# Designing a minibinder against a GCN5-related N-acetyltransferase

The target was a GCN5-related N-acetyltransferase from Dethiosulfovibrio.

Target sequence: MILFDIDFCGPEDGPAIVDIDLRSNRNPWPLSSVMDDLRNRSGEIVYMGAFKKDALLGFVVLERRKKLVWIMQLAVLSDWRRFGIGGQLLCSAYAIGEEWGCRGVGLTVRVSNSGARALYEKNGFVQVATLPGYYGDGEDGIRMQRNSLIT

Starting binder, 92 residues: MRLSLRELKRIIKRVIDRFFSSSKSSSSRKKFAKELLEAVLELLERFEEGEISGREFIRELRKYARSPNNVDMVFTYIQVLIKRFFRRNARR

Predicted complex (target, then binder):
């Protein structure tokens, strides 16, 4: 497996983040919202990226929610999904959570997103709830949680 | 929260210890974890003494990148913590 460079995203990465989001999601976030997050200095929202020779191949958006790191989005370019990037990005969530004093990681994923659900299950996440109509198009969400930051 | 160098060292040691103490670690994984911890602590001392920059630190740390397994995830974890520390302190 190739070990990718995991680093913080900044405003210069905004267009690449939106491009990956567009290729990965039905309702991608607008560039302005991504840029607002990237310029936010509160430290409560962090974008982490997986890079190869300065090219952004995937990203994760992390929000501090009390005792949990919340994964707001995680996306990897389809051509790069078999190289373990998702796992590295999840590991960045664990590292940020340690700095934040969190105890675990939470997220919600579309019921239809079998690939992401499999990634999370493989990485110790368990389903804790089904959320009817959670997504804007009416699709249900699955709430998943990892109750530790270290395996 | 702002991360001091002392706190960073403590967190890194805790992460490495937990990762390799919790379960089914092979002897080769334990050896690599010890070598990685020693390297990170030495690099932090050189950084604190002004012998290397944050960028040089990350370049040296990358030499410990290896084939995929649980060790790669520990490396990723530590890399992120180190980069977080440098970003916060470089803004001064």
């Amino acid at each position: 497996m190739i070990l990718f460079d995991i680093d913080f995203c900044g405003p210069e990465d905004g267009p690449a983040i939106v491009d990956i989001d567009l290729r990965s999601n039905r309702n991608p976030w607008p560039l302005s919202s991504v840029m607002d997050d990237l310029r936010n200095r509160s430290g409560e929202i962090v974008y982490m990226g997986a890079f190869k020779k300065d090219a952004l191949l995937g990203f994760v958006v992390l929000e501090r929610r009390k005792k949990l790191v919340w994964i707001m989005q995680l996306a990897v370019l389809s051509d790069w999904r078999r190289f373990g990037i998702g796992g590295q990005l999840l590991c960045s969530a664990y590292a940020i959570g340690e700095e934040w004093g969190c105890r675990g990681v939470g997220l919600t994923v579309r019921v239809s997103n079998s690939g992401a659900r499999a990634l999370y299950e493989k990485n110790g996440f368990v389903q804790v709830a089904t959320l009817p109509g959670y997504y804007g198009d009416g699709e249900d969400g699955i709430r998943m949680q990892r109750n530790s930051l270290i395996t | 929260m702002r991360l001091s160098l002392r706190e960073l060292k403590r967190i890194i040691k805790r992460v490495i210890d937990r990762f390799f103490s919790s379960s089914k670690s092979s002897s080769s994984r334990k050896k690599f974890a010890k070598e990685l911890l020693e390297a990170v602590l030495e690099l932090l001392e050189r950084f604190e003494e002004g012998e290397i920059s944050g960028r040089e630190f990350i370049r040296e740390l990358r030499k410990y990148a290896r084939s995929p397994n649980n060790v790669d995830m520990v490396f990723t974890y530590i890399q992120v913590l180190i980069k977080r520390f440098f970003r916060r302190n470089a803004r001064r």

All structures and binding effects described here are model predictions, and none was measured by experiment.

Variant 1. Lys83Met removed a positive charge from the binder's helix 4. The starting binder, which served as the working design, could not be placed reliably on the target, so Lys83 had no known partners. With this mutation, the binder was predicted to grip more loosely. Its placement remained uncertain, leaving no contacts to explain the loss.

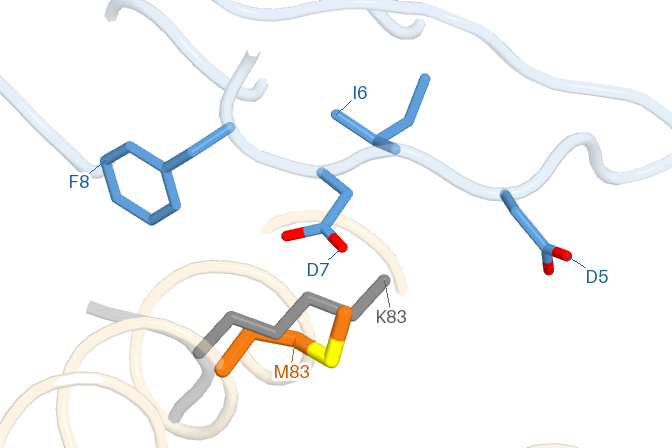
Lys83Met beside target Asp5, Ile6, Asp7 and Phe8, with the old side chain in gray, the new one in orange and target residues in blue. Only one of the repeated predictions is pictured each time, with dashes for its possible hydrogen bonds; the description keeps to bonds found in a majority of the models.

Variant 2. Arg14Asn+Phe19Leu+Ser22Tyr+Val80Met changed two positions in helix 1, one in a loop and one in helix 4, none with established contacts. The predicted outcome was a less stable complex. Again no dependable binding mode emerged, and no single mutation could be blamed.

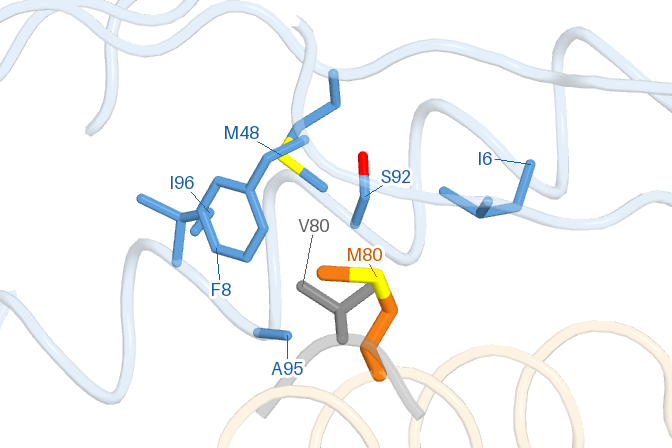
Val80Met beside target Ile6, Phe8, Met48, Ser92, Ala95 and Ile96.

Variant 3. Arg62His+Arg66Phe+Gln79Glu+Arg84Glu made helices 3 and 4 considerably less positive, at positions whose partners were likewise unknown. Versus the working design, this was predicted to be the weaker binder. It also lacked a reliable placement, so the cause stayed open.

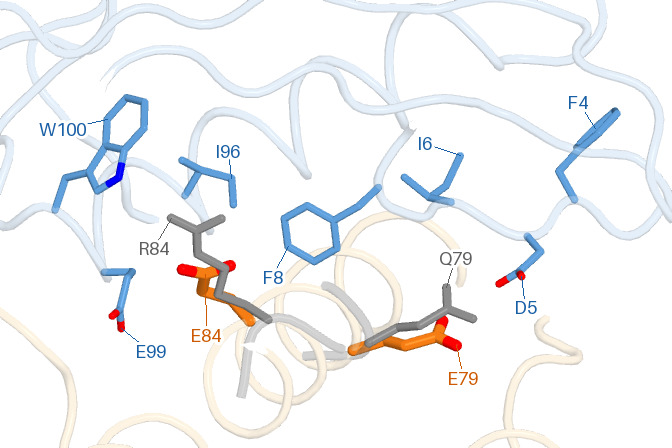
Arg84Glu and Gln79Glu near target Asp5, Phe8, Ile96, Glu99 and Trp100.

Variant 4. Gln79Glu alone put a negative charge on helix 4, replacing an amide with no known partner. Introducing it increased the predicted affinity, and this became the working design. The binder now had a defined position on the target, yet Glu79 made no lasting contact, so its own interactions did not explain the gain. The result suggested that variant 3 had suffered from one or more of its arginine replacements.

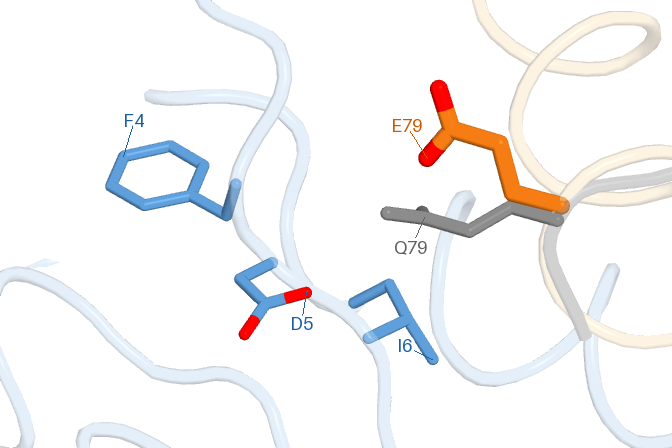
Gln79Glu near target Phe4, Asp5 and Ile6.

Variant 5. Ala65Leu+Asp72Asn+Met73Glu altered helices 3 and 4. Ala65 had grazed target Leu3, Asp72 had grazed target Met1 and Leu3, and Met73 had rested on target Gly87 and Cys91. The model suggested lower affinity than before. Leu65 and Asn72 both met target Leu3, and Asn72 hydrogen-bonded to the backbone of target Ile2, but Glu73 retained only target Cys91. Placing a carboxylate against this nonpolar patch may have outweighed the added contacts.

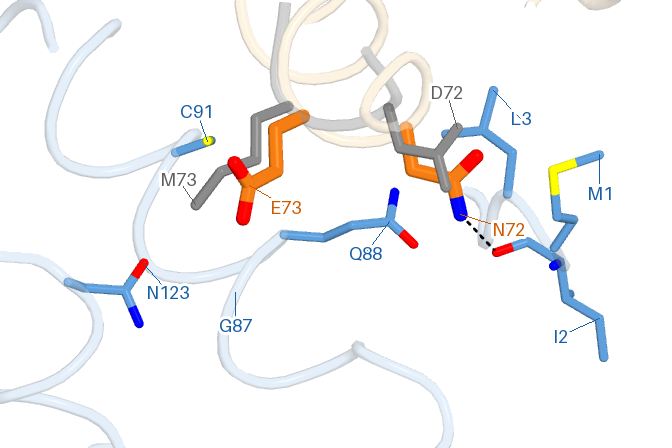
Asp72Asn and Met73Glu beside target Met1, Ile2, Leu3, Gly87, Gln88 and Cys91.

Variant 6. Leu3Tyr+Asp72Ile+Lys83Ser changed a loop residue and two in helix 4. Binder Leu3 had leaned on target Glu99, and Asp72 had brushed target Met1 and Leu3. Lys83 had formed a salt bridge with target Asp5, hydrogen-bonded to the backbone of target Ile6 and lain against target Asp7. Taking on these mutations brought a large predicted loss of binding, and the placement became uncertain. Serine has neither the reach nor the charge to serve that acidic strand, a plausible cause, though the other mutations could have contributed.

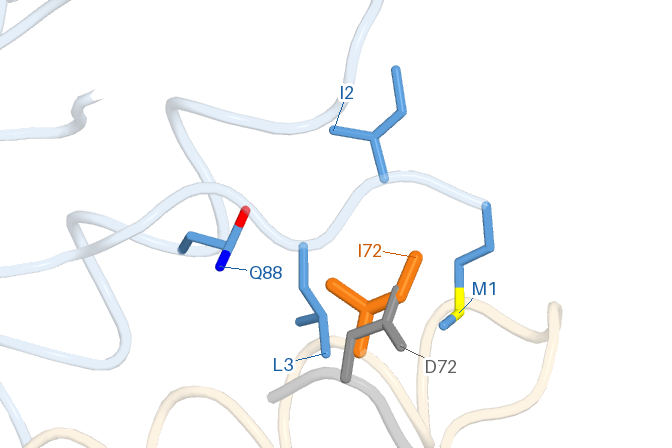
Asp72Ile beside target Met1, Ile2, Leu3 and Gln88.

Variant 7. Met1Gly+Ala65Gly+Phe75Tyr involved the binder's first residue and helices 3 and 4. Binder Met1 had skimmed target Glu99, while Ala65 lightly touched target Leu3 and Phe75 sat against it. Once these mutations were made, the predicted grip was looser, with no trustworthy binding mode. Glycine may have weakened helix 3, or the added hydroxyl may have suited the target's leucine poorly.

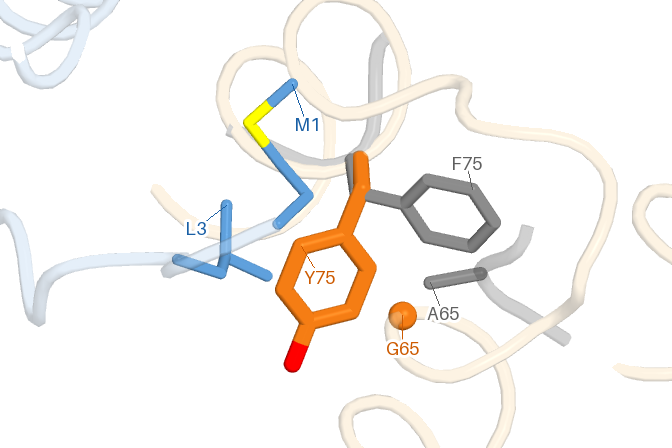
Phe75Tyr and Ala65Gly near target Met1 and Leu3.

Variant 8. Arg62Trp+Arg66Ile+Tyr77Trp brought large hydrophobic side chains to helices 3 and 4. Arg62 had hydrogen-bonded to the backbone of target Leu3 and Phe4, whereas Arg66 had no regular partner. Tyr77 had nestled among target Tyr94, Ala95, Glu98, Leu149 and Ile150, hydrogen-bonding to that glutamate and to the target backbone. The computed outcome was a greatly destabilized complex, with no reliable placement. Tryptophan probably could not reproduce the hydrogen bonds of Arg62 or Tyr77, although their effects were not separated.

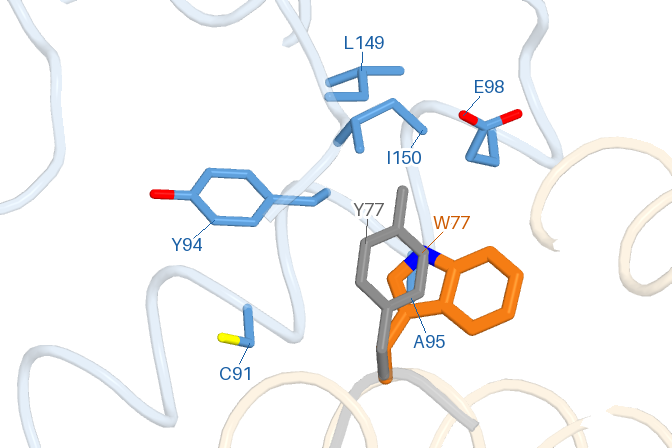
Tyr77Trp beside target Cys91, Tyr94, Ala95, Glu98, Leu149 and Ile150.

Variant 9. Ser23Ala removed a hydroxyl from a loop residue that did not engage the target. Versus the working design, it was predicted to be about as good a binder, and it was not kept. Ala23 also stayed clear of the target. A salt bridge appeared between binder Arg88 and target Glu99, without evident benefit.

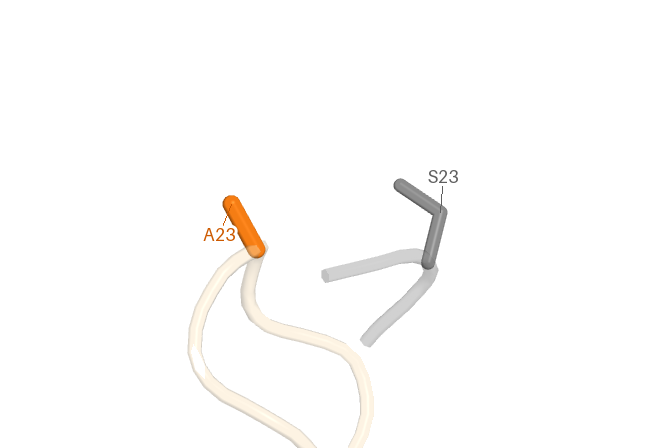
Ser23Ala, with the old binder overlaid on the new pose and no target residue near enough to draw.

Variant 10. Arg66Phe+Asp72Ser+Lys83Glu+Arg87Tyr changed helices 3 and 4. Arg66 had been free of the target, and Asp72 had grazed target Met1 and Leu3. Lys83 had paired with target Asp5, and Arg87 had lain against target Phe8. Introducing the set sharply decreased predicted affinity and left the binding mode unresolved. Glu83 would have faced target Asp5 and Asp7, so repulsion was a likely contributor, consistent with the earlier losses when this lysine was replaced.

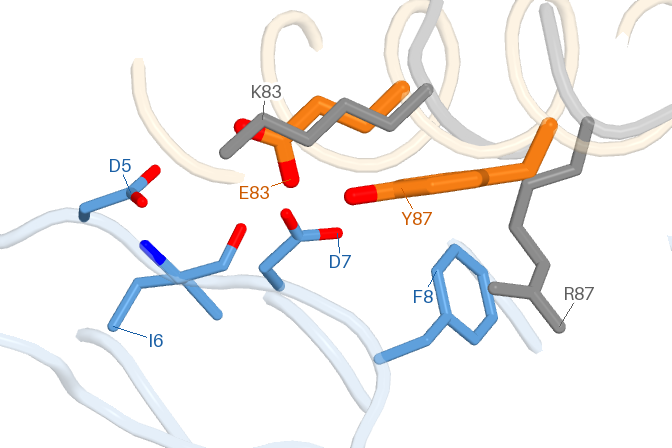
Lys83Glu and Arg87Tyr, overlaid on the earlier design's pose, beside target Asp5, Ile6, Asp7 and Phe8.

Variant 11. Ser22Ala trimmed another loop residue without a steady partner. The model suggested that affinity stayed about where it was, and the working design was retained. Ala22 made no lasting contact either, so the hydroxyl appeared to matter little.

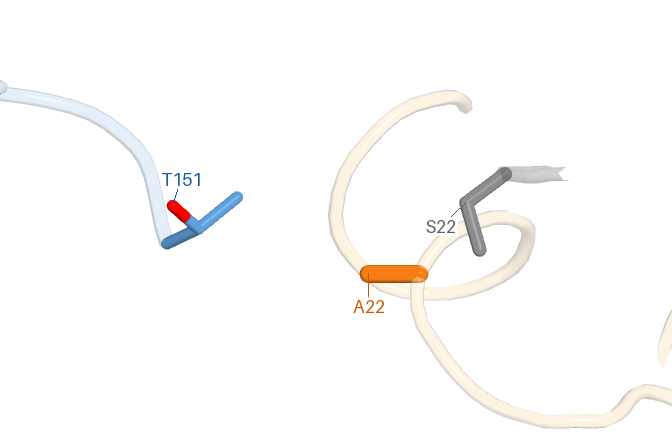
Ser22Ala near target Thr151.

Variant 12. Ser22Ala+Asp72Gln+Arg84Tyr combined that loop mutation with two in helix 4. Asp72 had only brushed target Met1 and Leu3, while Arg84 had touched target Phe8 and formed a salt bridge with target Glu99. The predicted result was a large improvement in binding, and this became the working design. Gln72 lay against target Met1, Leu3, Gly84 and Gln88, hydrogen-bonding to the last and to the backbone of target Ile2 and Phe83. Tyr84 fitted against target Phe8, Ile96 and Glu99 and hydrogen-bonded to target Trp100, while binder Arg88 took up a salt bridge with target Glu99. Since Ser22Ala alone had been neutral, the gain probably came from the longer reach of Gln72, the ring of Tyr84 in a largely hydrophobic site, or both.

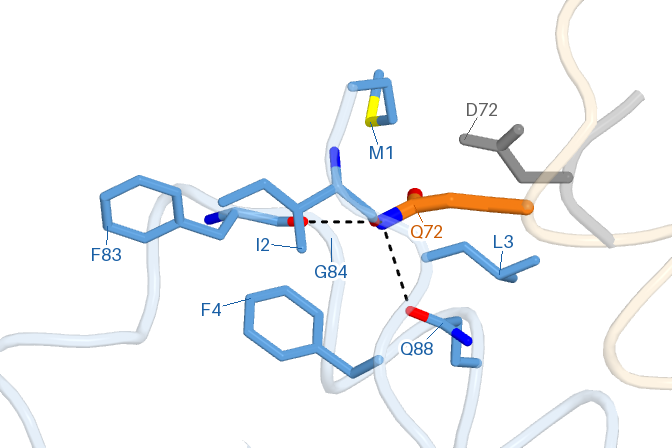
Asp72Gln beside target Met1, Ile2, Leu3, Phe83, Gly84 and Gln88.

Variant 13. Arg66Glu reversed a charge on helix 3, at a position with no regular target partner. With it, the binder was expected to grip about as tightly as the working design, which stayed in place. Glu66 also made no steady contact, which probably explained the tolerance.

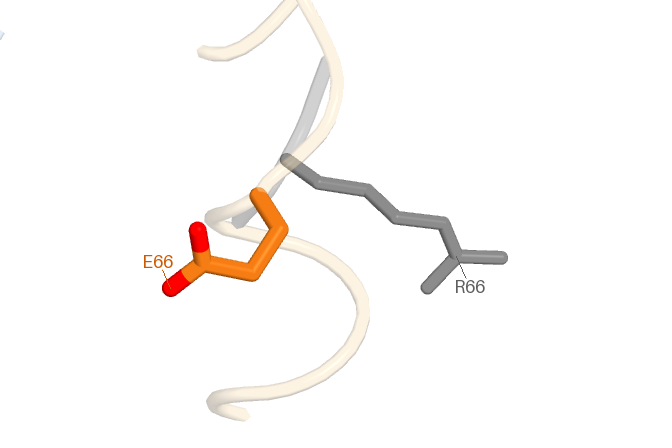
Arg66Glu, with no target residue near enough to draw.

Variant 14. Tyr77Ile replaced a helix 4 ring that had rested on target Cys91, Tyr94, Ala95, Glu98 and Leu149. Its hydrogen bonds had gone to target Glu98 and the backbone of target Leu149. The predicted outcome was severe destabilization of the complex, and the binder could no longer be placed with confidence. This single mutation showed the importance of the position. Hydrophobicity alone seemed insufficient, since isoleucine lacks both the flat ring and the hydroxyl.

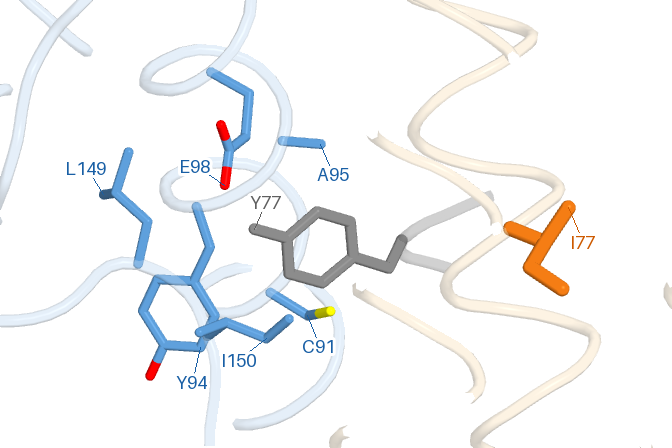
Tyr77Ile, overlaid on the earlier design's pose, beside target Cys91, Tyr94, Ala95, Glu98 and Leu149.

Variant 15. Arg62Glu+Tyr77Phe+Glu79Ile changed helices 3 and 4. Arg62 had bonded to the backbone of target Leu3 and Phe4, Tyr77 had bonded to target Glu98 and Leu149, and Glu79 had sat near the like charge of target Asp5. Versus the working design, this was predicted to be the weaker binder. Phe77 kept much of the ring's packing but lost the hydrogen bonds. Ile79 made no steady contact, and Glu62 gave up the backbone bonds while approaching target Asp5. Lost hydrogen bonds and this new repulsion were plausible causes, but removing Glu79 also undid an earlier beneficial mutation.

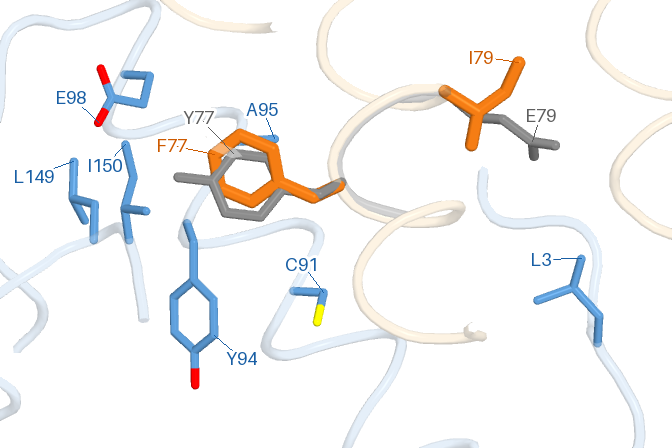
Tyr77Phe and Glu79Ile with target Leu3, Tyr94, Ala95, Glu98, Leu149 and Ile150.

Variant 16. Met1His+Gly54Leu+Arg66Glu+Thr76Val changed the first residue and helices 3 and 4. Binder Met1 had skimmed target Arg64, Glu99 and Trp100, while Gly54 and Arg66 had no steady partners. Thr76 had sat against target Ile6, Gln88 and Cys91, hydrogen-bonding to the glutamine. Introducing the set increased predicted affinity, and it became the working design. Val76 kept the same neighbors without the hydrogen bond, His1 touched the target only lightly, and Leu54 and Glu66 stayed clear. Binder Gln72 traded its earlier hydrogen bonds for one to the backbone of target Met1, Met73 reached that same residue, and Leu81 met target Glu99. Valine may have suited the mostly nonpolar site, or Leu54 may have steadied helix 3, but only Arg66Glu had been tested alone, with no clear effect.

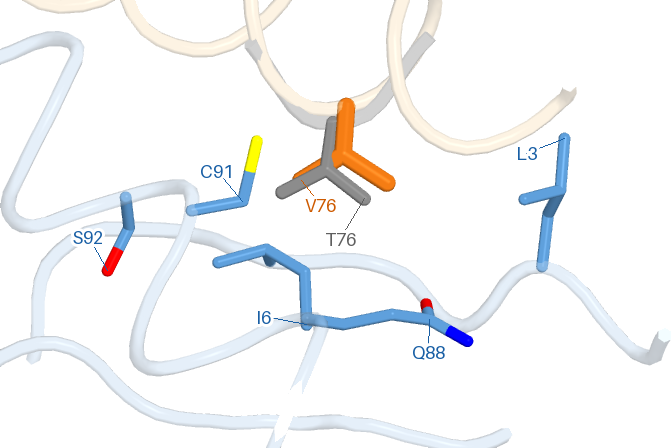
Thr76Val beside target Leu3, Ile6, Gln88, Cys91 and Ser92.

Variant 17. Leu3Tyr+Phe19Leu+Phe85Ile+Arg87Gln involved a loop and helices 1 and 4. Binder Leu3 had leaned on target Glu99, Phe19 had grazed target Thr151, Phe85 had grazed target Glu99, and Arg87 had lain on target Phe8. The model suggested far lower affinity than before. Tyr3 gained a hydrogen bond to target Glu99, Leu19 met target Ile150 and Ile85 still brushed target Glu99, but Gln87 left target Phe8. Binder Ile11, Arg14 and Met73 also lost packing against target Glu98, Ile150 and Met1, respectively. These losses suggested a less snug fit that the new contacts did not offset.

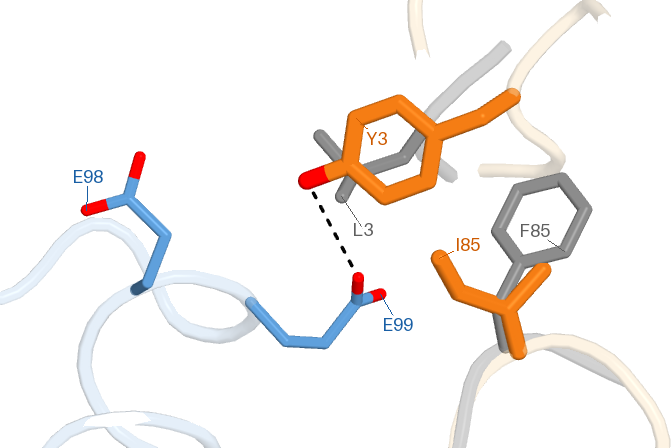
Leu3Tyr and Phe85Ile near target Glu98 and Glu99.

The best design overall was variant 16, predicted to bind far better than the start and with a confidently modelled interface. It carried Met1His+Ser22Ala+Gly54Leu+Arg66Glu+Asp72Gln+Thr76Val+Gln79Glu+Arg84Tyr.

Final sequence: HRLSLRELKRIIKRVIDRFFSASKSSSSRKKFAKELLEAVLELLERFEEGEISLREFIRELRKYAESPNNVQMVFVYIEVLIKYFFRRNARR

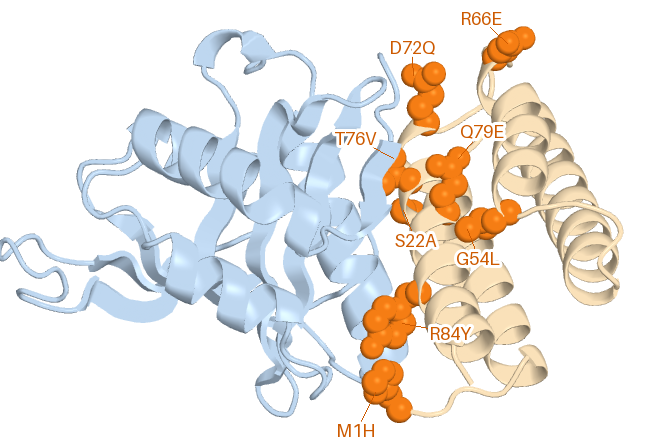
The final complex, with the target in pale blue, the binder in pale orange and side chains that differ from the start as orange spheres.

The predictions favored a binder whose helix 4 lay between the target's Asp5–Phe8 strand and its Gly87–Trp100 helix. The center called for nonpolar side chains: binder Met73, Val76 and Val80 covered target Ile6, Met48, Cys91, Ala95 and Ile96. Binder Tyr77 had the clearest support, offering a ring and a hydrogen-bonding hydroxyl to the site around target Tyr94, Glu98 and Leu149. Binder Tyr84 similarly combined packing on target Phe8 and Ile96 with a bond to target Trp100.

Around that center, the predictions favored long polar side chains. Binder Lys83 paired with target Asp5 and Asp7, Arg14 paired with target Glu98, Arg87 covered target Phe8, and Arg62 and Gln72 bonded to the target's N-terminal backbone. Glu79 helped for reasons the contacts did not reveal, while the single mutations at binder positions 22, 23 and 66 made little difference. The predictions argued against replacing Tyr77 or Lys83 and, on the weaker evidence of combined mutations, against acidic residues at binder positions 62 and 73.